The target is an MmcQ/YjbR family DNA-binding protein from Chromobacteriaceae. Its binding site combines exposed aromatic loops with several lysines and an arginine, and a 70-residue helical minibinder meets it with its third and fourth helices. All structures and outcomes here are computed, and none has been measured.

Target sequence: MPLPAALFDEMLDHARALPGAEFDVKWGGTRVVSIGGKMFLVCGEAGISYKVADDDFLALSGLPGVRPAPYLARARWVQVVSLEALAPDDIRRGIERSRQLVLSKLPKAQRQAWS

Starting binder: MSDLEKMAKEIYEDPRVQKLLKDGYTRDELSEGLSDLFYKIYKKYKGREATDDDYEDFIEEFLEYVEENQ

Backbone model:
């Protein structure tokens, strides 16, 4: 079953409430949330994509309703396309972890500003 | 034009990429073709191997280039 339409807005609202969140629409319509100019959430037509730890990528991308994210799998992004294995709260925690992963790679001054 | 923009343009103009974009191939097919081309072209422009972060930056730029040039 596809993701409920309301879920996209819920996850975007969650991500945008996180410290340092920057909302943008890219590529002619794809909603994106970034921190320090680096994306941590991509909400496309097919699903919700976010960055995961290297150690988690195979396990998460193998779950029912989760796949390697289009274009971004090599950068260790997954895309949730149904709620078969992950509940909405699992996705919220995933988005938070994605933000932390991206934040950890920013220059020290930016990391301290958004901790 | 930044190196990232130059790479996006060169890959966009590749006949294999143009065929995929014109024919409406799936995102998986395009992603596979972009990966193959990017790592070769990145080394040409930068003189070093690309990292996963370099690939992510490229994807963001490439998708914007496509939007701006179709």
């Amino acid at each position: 079953m596809p993701l409920p339409a309301a879920l996209f807005d819920e996850m975007l609202d969650h991500a945008r409430a996180l410290p340092g969140a920057e909302f943008d629409v890219k590529w002619g319509g794809t909603r994106v949330v970034s921190i320090g100019g680096k994306m941590f959430l991509v909400c496309g037509e097919a699903g919700i994509s976010y960055k995961v730890a290297d150690d988690d990528f195979l396990a998460l991308s193998g779950l029912p309703g989760v796949r390697p994210a289009p274009y971004l799998a090599r950068a260790r992004w997954v895309q949730v396309v149904s709620l078969e294995a992950l509940a909405p709260d699992d996705i919220r925690r995933g988005i938070e972890r994605s933000r932390q992963l991206v934040l950890s790679k920013l220059p020290k001054a930016q990391r301290q500003a958004w901790s | 034009m930044s190196d990232l923009e130059k790479m996006a343009k060169e890959i966009y103009e590749d006949p294999r990429v143009q065929k995929l974009l014109k024919d409406g191939y799936t995102r998986d097919e395009l992603s596979e073709g972009l990966s193959d081309l990017f790592y070769k072209i990145y080394k040409k422009y930068k003189g070093r191997e690309a990292t996963d972060d370099d690939y992510e930056d490229f994807i963001e730029e490439f998708l914007e280039y496509v939007e701006e040039n179709q």

The first candidate changes the binder's Tyr39 to Phe, Leu63 to Phe and Glu64 to Asp, and the predicted effect on binding is favorable. Phe39 still lies against target Arg74, while Phe63 puts an aromatic ring where leucine touched target Trp27 and Tyr71. Asp64 still hydrogen bonds to target Trp27 and adds a salt bridge to target Lys26. The ring and the bridge could each help, and all three changes carry forward.

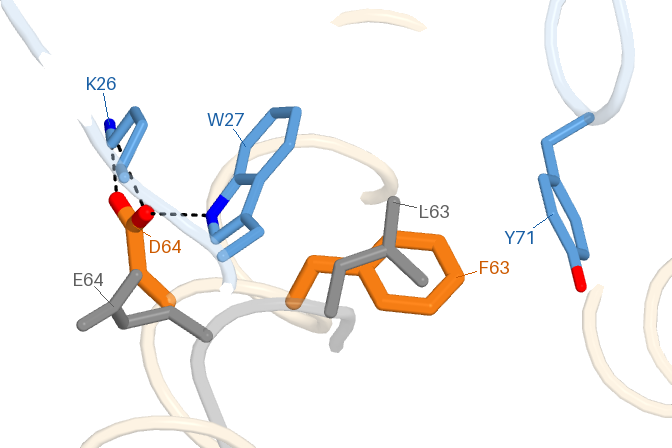
Leu63 to Phe and Glu64 to Asp beside target Lys26, Trp27 and Tyr71, with old side chains gray, new ones orange and target residues blue. The close-ups each come from a single predicted structure, whose polar contacts are dashed; the discussion ignores those that don't recur across predictions.

Following Asp57 to Phe and Asp64 to Leu, the binder is predicted to bind much more weakly than the best design so far. No reliable complex emerges. The aspartates paired with target Lys38 and Lys26, and hydrophobic replacements cannot offset those charges, which may explain the loss.

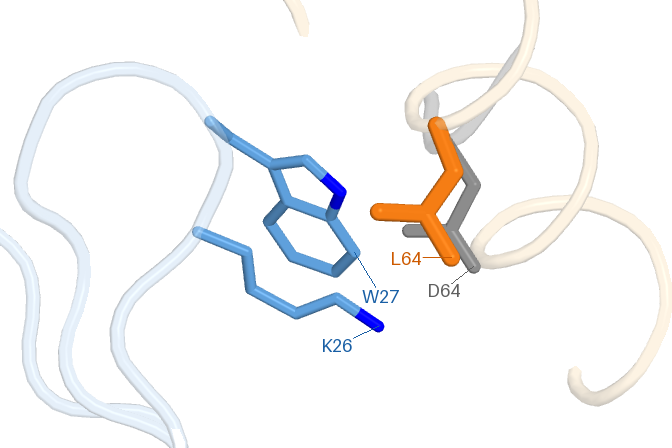
Asp64 to Leu, overlaid on the earlier pose, near target Lys26 and Trp27.

Introduced together, Ser35 to Glu and Glu60 to Val improve the predicted affinity. Serine hardly reached target Arg74, whereas glutamate forms a salt bridge with it. Val60 gives up a bridge to target Lys26, which the binder's Asp64 also serves, and keeps contact with target Trp27 and Met39, plausibly suiting these nonpolar neighbors. Both changes are kept.

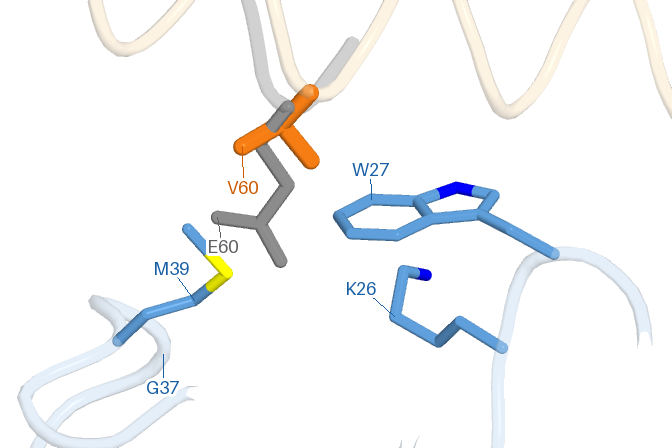
Glu60 to Val among target Lys26, Trp27, Gly37 and Met39.

When Phe39 to Leu, Glu56 to Gln and Glu67 to Asp are introduced, the modelled complex is much weaker. Leu39 still touches target Arg74, but Gln56 loses the salt bridge to target Lys51, and the shorter Asp67 loses the hydrogen bond to the backbone of target Gly28. This candidate cannot tell us which change matters most, and it is dropped.

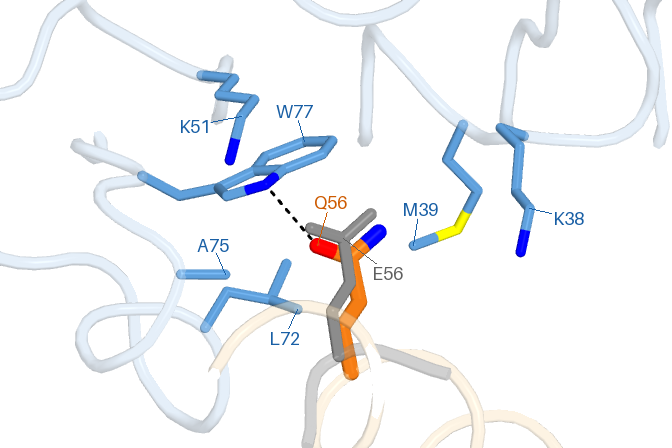
Glu56 to Gln near target Lys51, Leu72, Ala75 and Trp77.

The predicted effect of Leu30 to Gly and Asp57 to Tyr is strongly detrimental. Glycine gives up leucine's packing against target Tyr71 and may also loosen the helix. Tyr57 touches target Lys38 but cannot replace the salt bridge.

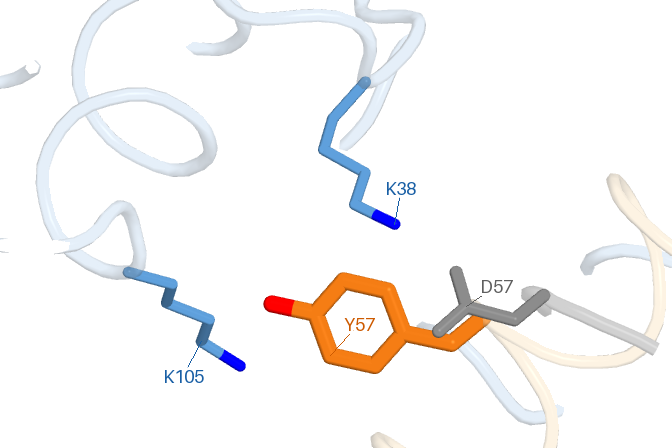
Asp57 to Tyr beside target Lys38 and Lys105.

Following Phe39 to Asn and Phe63 to Ala, computed binding is far weaker, with no dependable placement of the binder. One ring rested on target Arg74 and the other on target Trp27 and Tyr71, so lost packing surface is a likely cause.

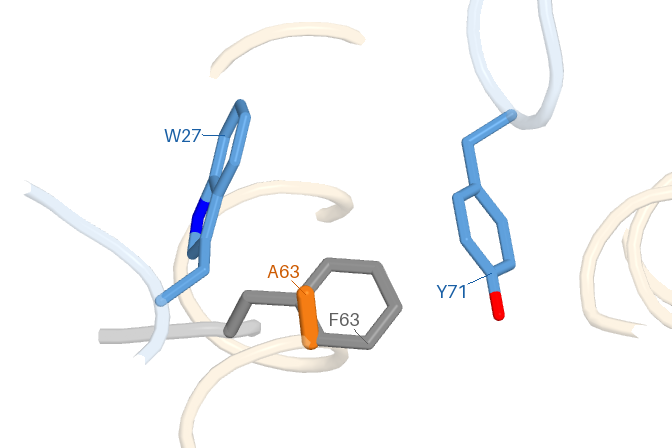
Phe63 to Ala beside target Trp27 and Tyr71.

Tyr55 to Phe with Glu56 to Ala severely compromises the predicted affinity. Again the binding geometry is uncertain. Tyr55, which lay against target Arg74, loses only its hydroxyl, while alanine removes the carboxylate that engaged target Lys51 and Trp77. The two effects cannot be separated here.

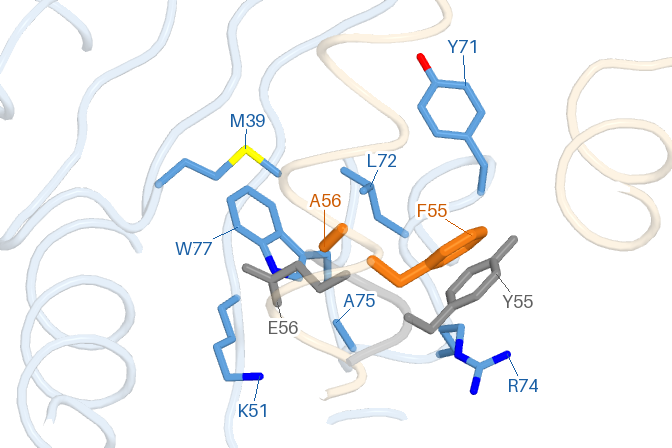
Tyr55 to Phe and Glu56 to Ala near target Lys51, Tyr71, Arg74 and Trp77.

When Ser31 to Ala, Tyr55 to His and Glu56 to Gln go in, the predicted complex is much weaker. Ala31 and His55 still meet target Tyr71 and Arg74, respectively, while Gln56 loses the bridge to target Lys51. The binder's Arg27 also moves from target Pro70 toward target Trp27, and its Leu30 leaves target Tyr71, suggesting that the third helix sits differently.

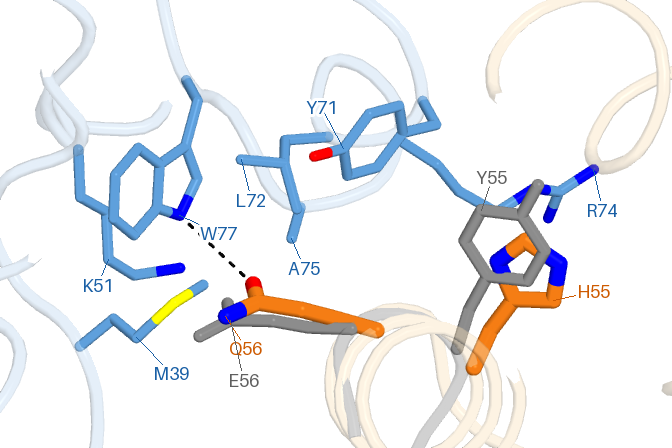
Tyr55 to His and Glu56 to Gln near target Lys51, Leu72, Arg74 and Trp77.

The effect of Leu30 to Gln, Phe39 to Leu and Phe63 to Leu is a large fall in predicted binding. Gln30 no longer holds target Tyr71. The new leucines keep the same partners as the phenylalanines, though probably with less surface to offer.

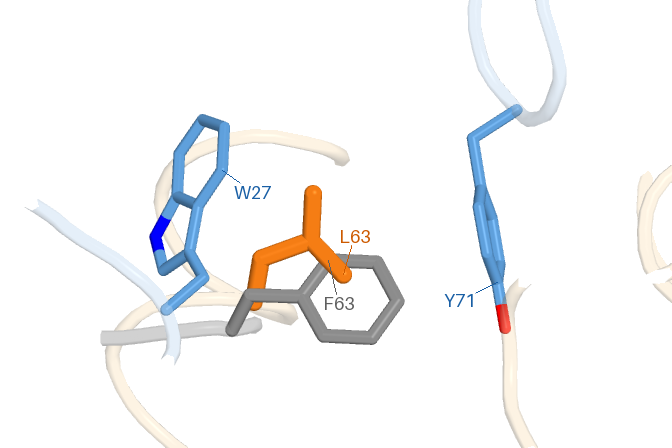
Phe63 to Leu beside target Trp27 and Tyr71.

Following Arg27 to Val and Asp64 to Glu, the binder is expected to bind far more weakly. The model finds no convincing arrangement. Valine removes a positive charge near target Arg67, but may be too short to cover target Pro70 and Tyr71 as arginine did. Glutamate at 64 lacked the bridge to target Lys26 in the starting design, so it may also contribute.

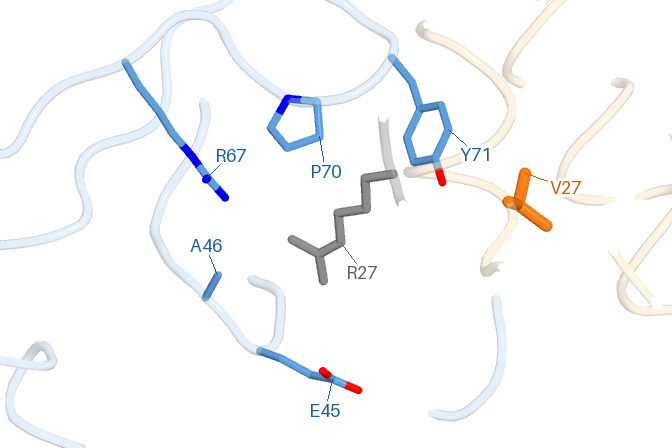
Arg27 to Val, superimposed on the earlier pose, near target Arg67, Pro70 and Tyr71.

Introduced into the binder, Asp53 to Ser and Val60 to Met sharply reduce the computed affinity. Serine forfeits the salt bridges to target Lys51 and Lys105. Met60 keeps contact with target Met39 but loses target Trp27, so the longer side chain apparently fits less well.

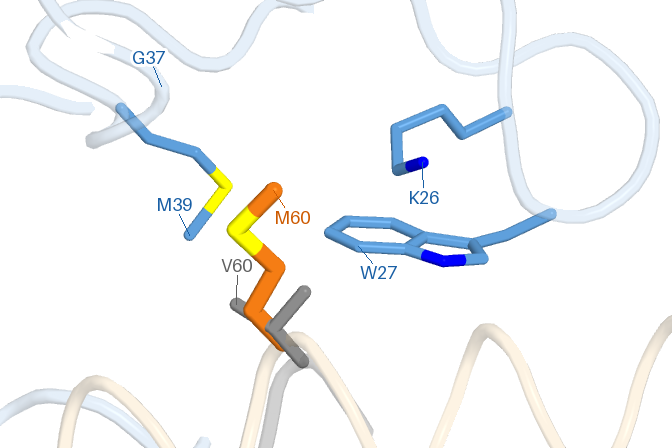
Val60 to Met among target Lys26, Trp27, Gly37 and Met39.

When Arg27 to Met and Ser31 to Asn are introduced, the predicted complex is tighter. Methionine preserves the packing on target Pro70 and Tyr71 without placing a positive charge beside target Arg67, which probably relieves repulsion. Asn31 touches target Tyr71 as serine did, and its share is unknown. This becomes the best design so far.

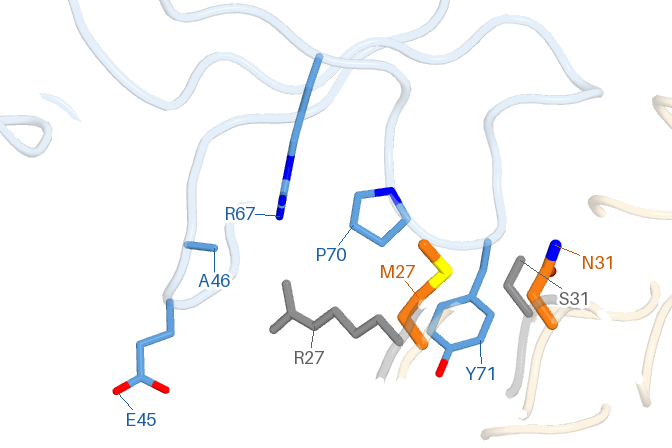
Arg27 to Met and Ser31 to Asn near target Arg67, Pro70 and Tyr71.

The combined effect of Glu5 to Gln, Lys6 to Leu, Tyr45 to Arg and Glu56 to Ala on predicted binding is favorable. The first three positions make no lasting contact with the target. Ala56 loses the bonds to target Lys51 and Trp77 and only grazes target Leu72 and Ala75, while the binder's Asp57 and Glu67 gain packing on target Lys38 and Trp27. These contacts do not readily explain the gain, but all four changes are kept. Glu56 is dispensable in this setting, which casts suspicion on Tyr55 to Phe in the earlier pairing, although the background has changed.

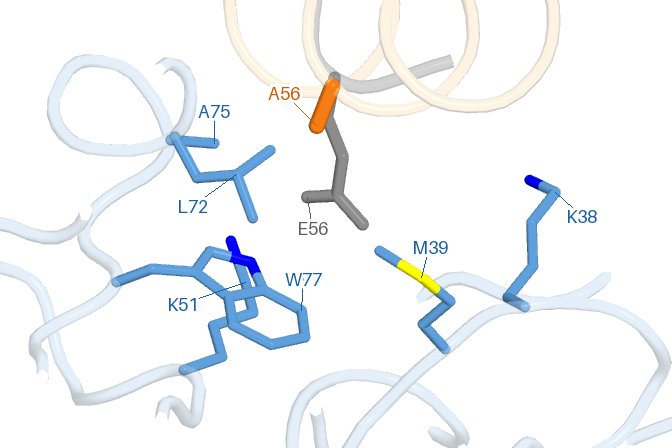
Glu56 to Ala near target Lys51, Leu72, Ala75 and Trp77.

Following Phe39 to Leu and Glu67 to Asp, predicted binding is weaker, and neither is adopted. Leu39 scarcely reaches target Arg74, and Asp67 loses the hydrogen bonds to the backbone of target Trp27 and Gly28. Both replacements seem to lack the necessary reach.

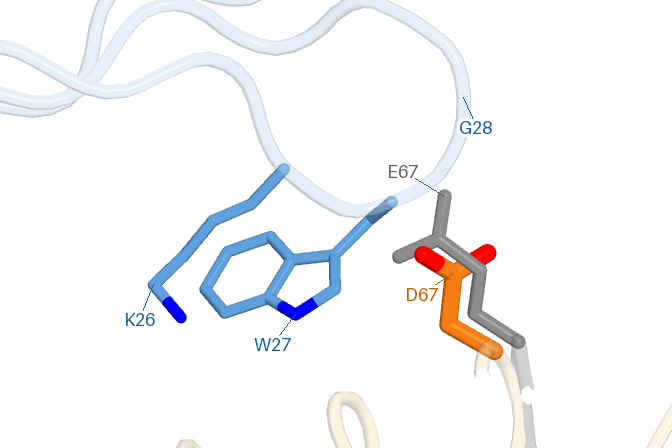
Glu67 to Asp beside target Lys26, Trp27 and Gly28.

Asp53 to Val with Val60 to Ile gives a greatly compromised affinity in the model. Val53 trades its salt bridges for packing on target Lys38, Val102 and Lys105, and Ile60 slips off target Trp27. The binder's Asp52 switches from target Arg74 to target Lys51 and Lys105, and its Asp57 loses the bridge to target Lys38. The new contacts apparently do not compensate for this rearrangement.

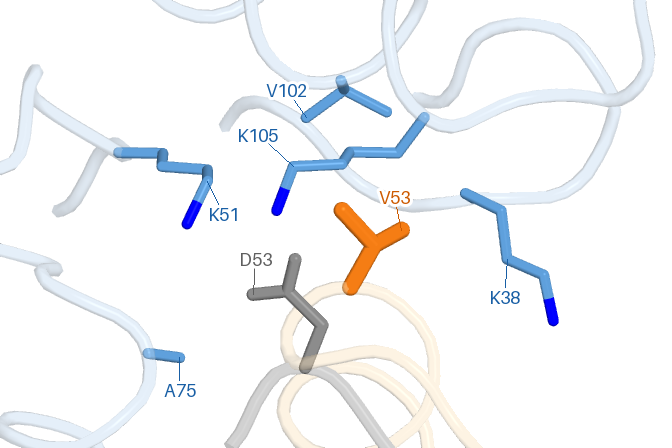
Asp53 to Val among target Lys38, Lys51, Val102 and Lys105.

When Tyr25 to Ala, Glu35 to Asp, Asp52 to Glu and Phe63 to Trp are introduced, the computed complex is far weaker. Its structure is too uncertain to read. Tyr25 only brushed target Tyr71, but both acids paired with target Arg74 and may need their particular lengths. Tryptophan may also crowd target Trp27 and Tyr71.

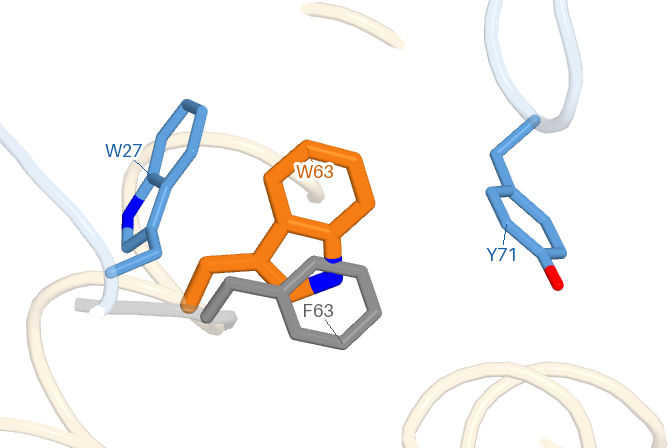
Phe63 to Trp beside target Trp27 and Tyr71.

The predicted effect of Asp57 to Thr, Ile59 to Leu, Asp64 to Asn and Glu67 to Lys is very unfavorable. No trustworthy pose results. The changes remove acidic partners for target Lys38 and Lys26, reshape the side chain against target Tyr71 and Leu72, and reverse the charge that faced the backbone of target Trp27 and Gly28. Poorer charge matching is a plausible cause.

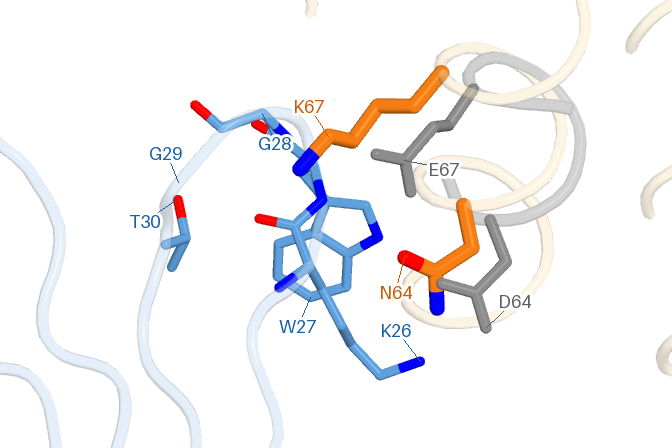
Asp64 to Asn and Glu67 to Lys, overlaid on the earlier pose, near target Lys26, Trp27 and Gly28.

Following Asp52 to Glu, Val60 to Leu, Phe63 to Leu and Glu67 to Asp, the binder is predicted to bind much more weakly. It has no well-defined position on the target. Each change looks conservative, but one alters a partner of target Arg74 and three alter side chains around target Trp27, so small misfits may accumulate.

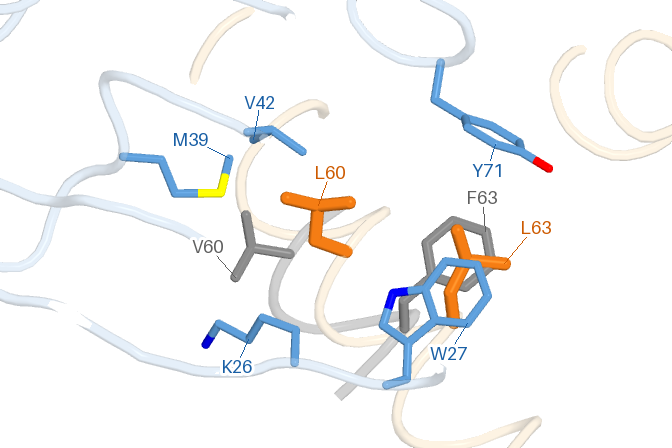
Val60 to Leu and Phe63 to Leu near target Trp27, Met39 and Tyr71.

The best design overall is the thirteenth candidate, which combines the changes from the first, third, twelfth and thirteenth. Its predicted binding is far better than that of the starting design, and its interface is modelled with confidence.

Final binder: MSDLQLMAKEIYEDPRVQKLLKDGYTMDELNEGLEDLFFKIYKKRKGREATDDDYADFIVEFFDYVEENQ

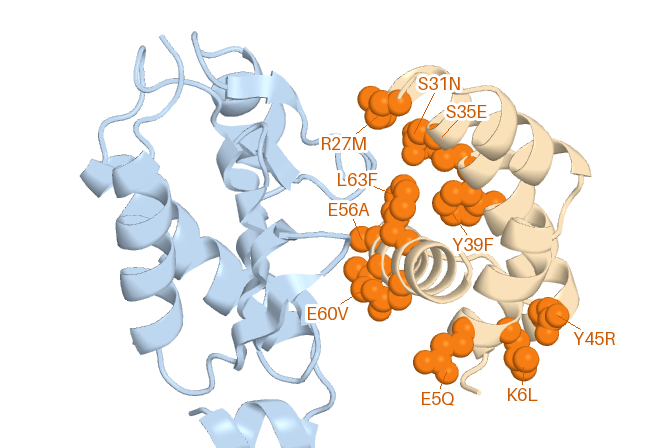
The whole final complex, with the target pale blue, the binder pale orange and side chains that differ from the start as orange spheres.

The predictions favor a binder that covers the target's exposed aromatic rings with well-fitted nonpolar side chains. The binder's Met27, Leu30, Ile59 and Phe63 gather around target Tyr71, while Phe63 and a compact Val60 meet target Trp27. The binder's Phe39 and Tyr55 lie against target Arg74.

Around this packing, the predictions favor acids: Glu35 and Asp52 for target Arg74, Asp53 for target Lys51 and Lys105, Asp57 for target Lys38, and Asp64 for target Lys26. Glu67 has the length to reach the backbone of target Trp27 and Gly28. Not every salt bridge is needed, since the binder gives up those at 56 and 60.

They argue against removing the acids at binder positions 53, 57 and 64, shrinking 30, 39, 63 or 67, enlarging 60, replacing Tyr55, or leaving a positive charge near target Arg67. Because every candidate carries several changes, each of these preferences is an inference from combinations.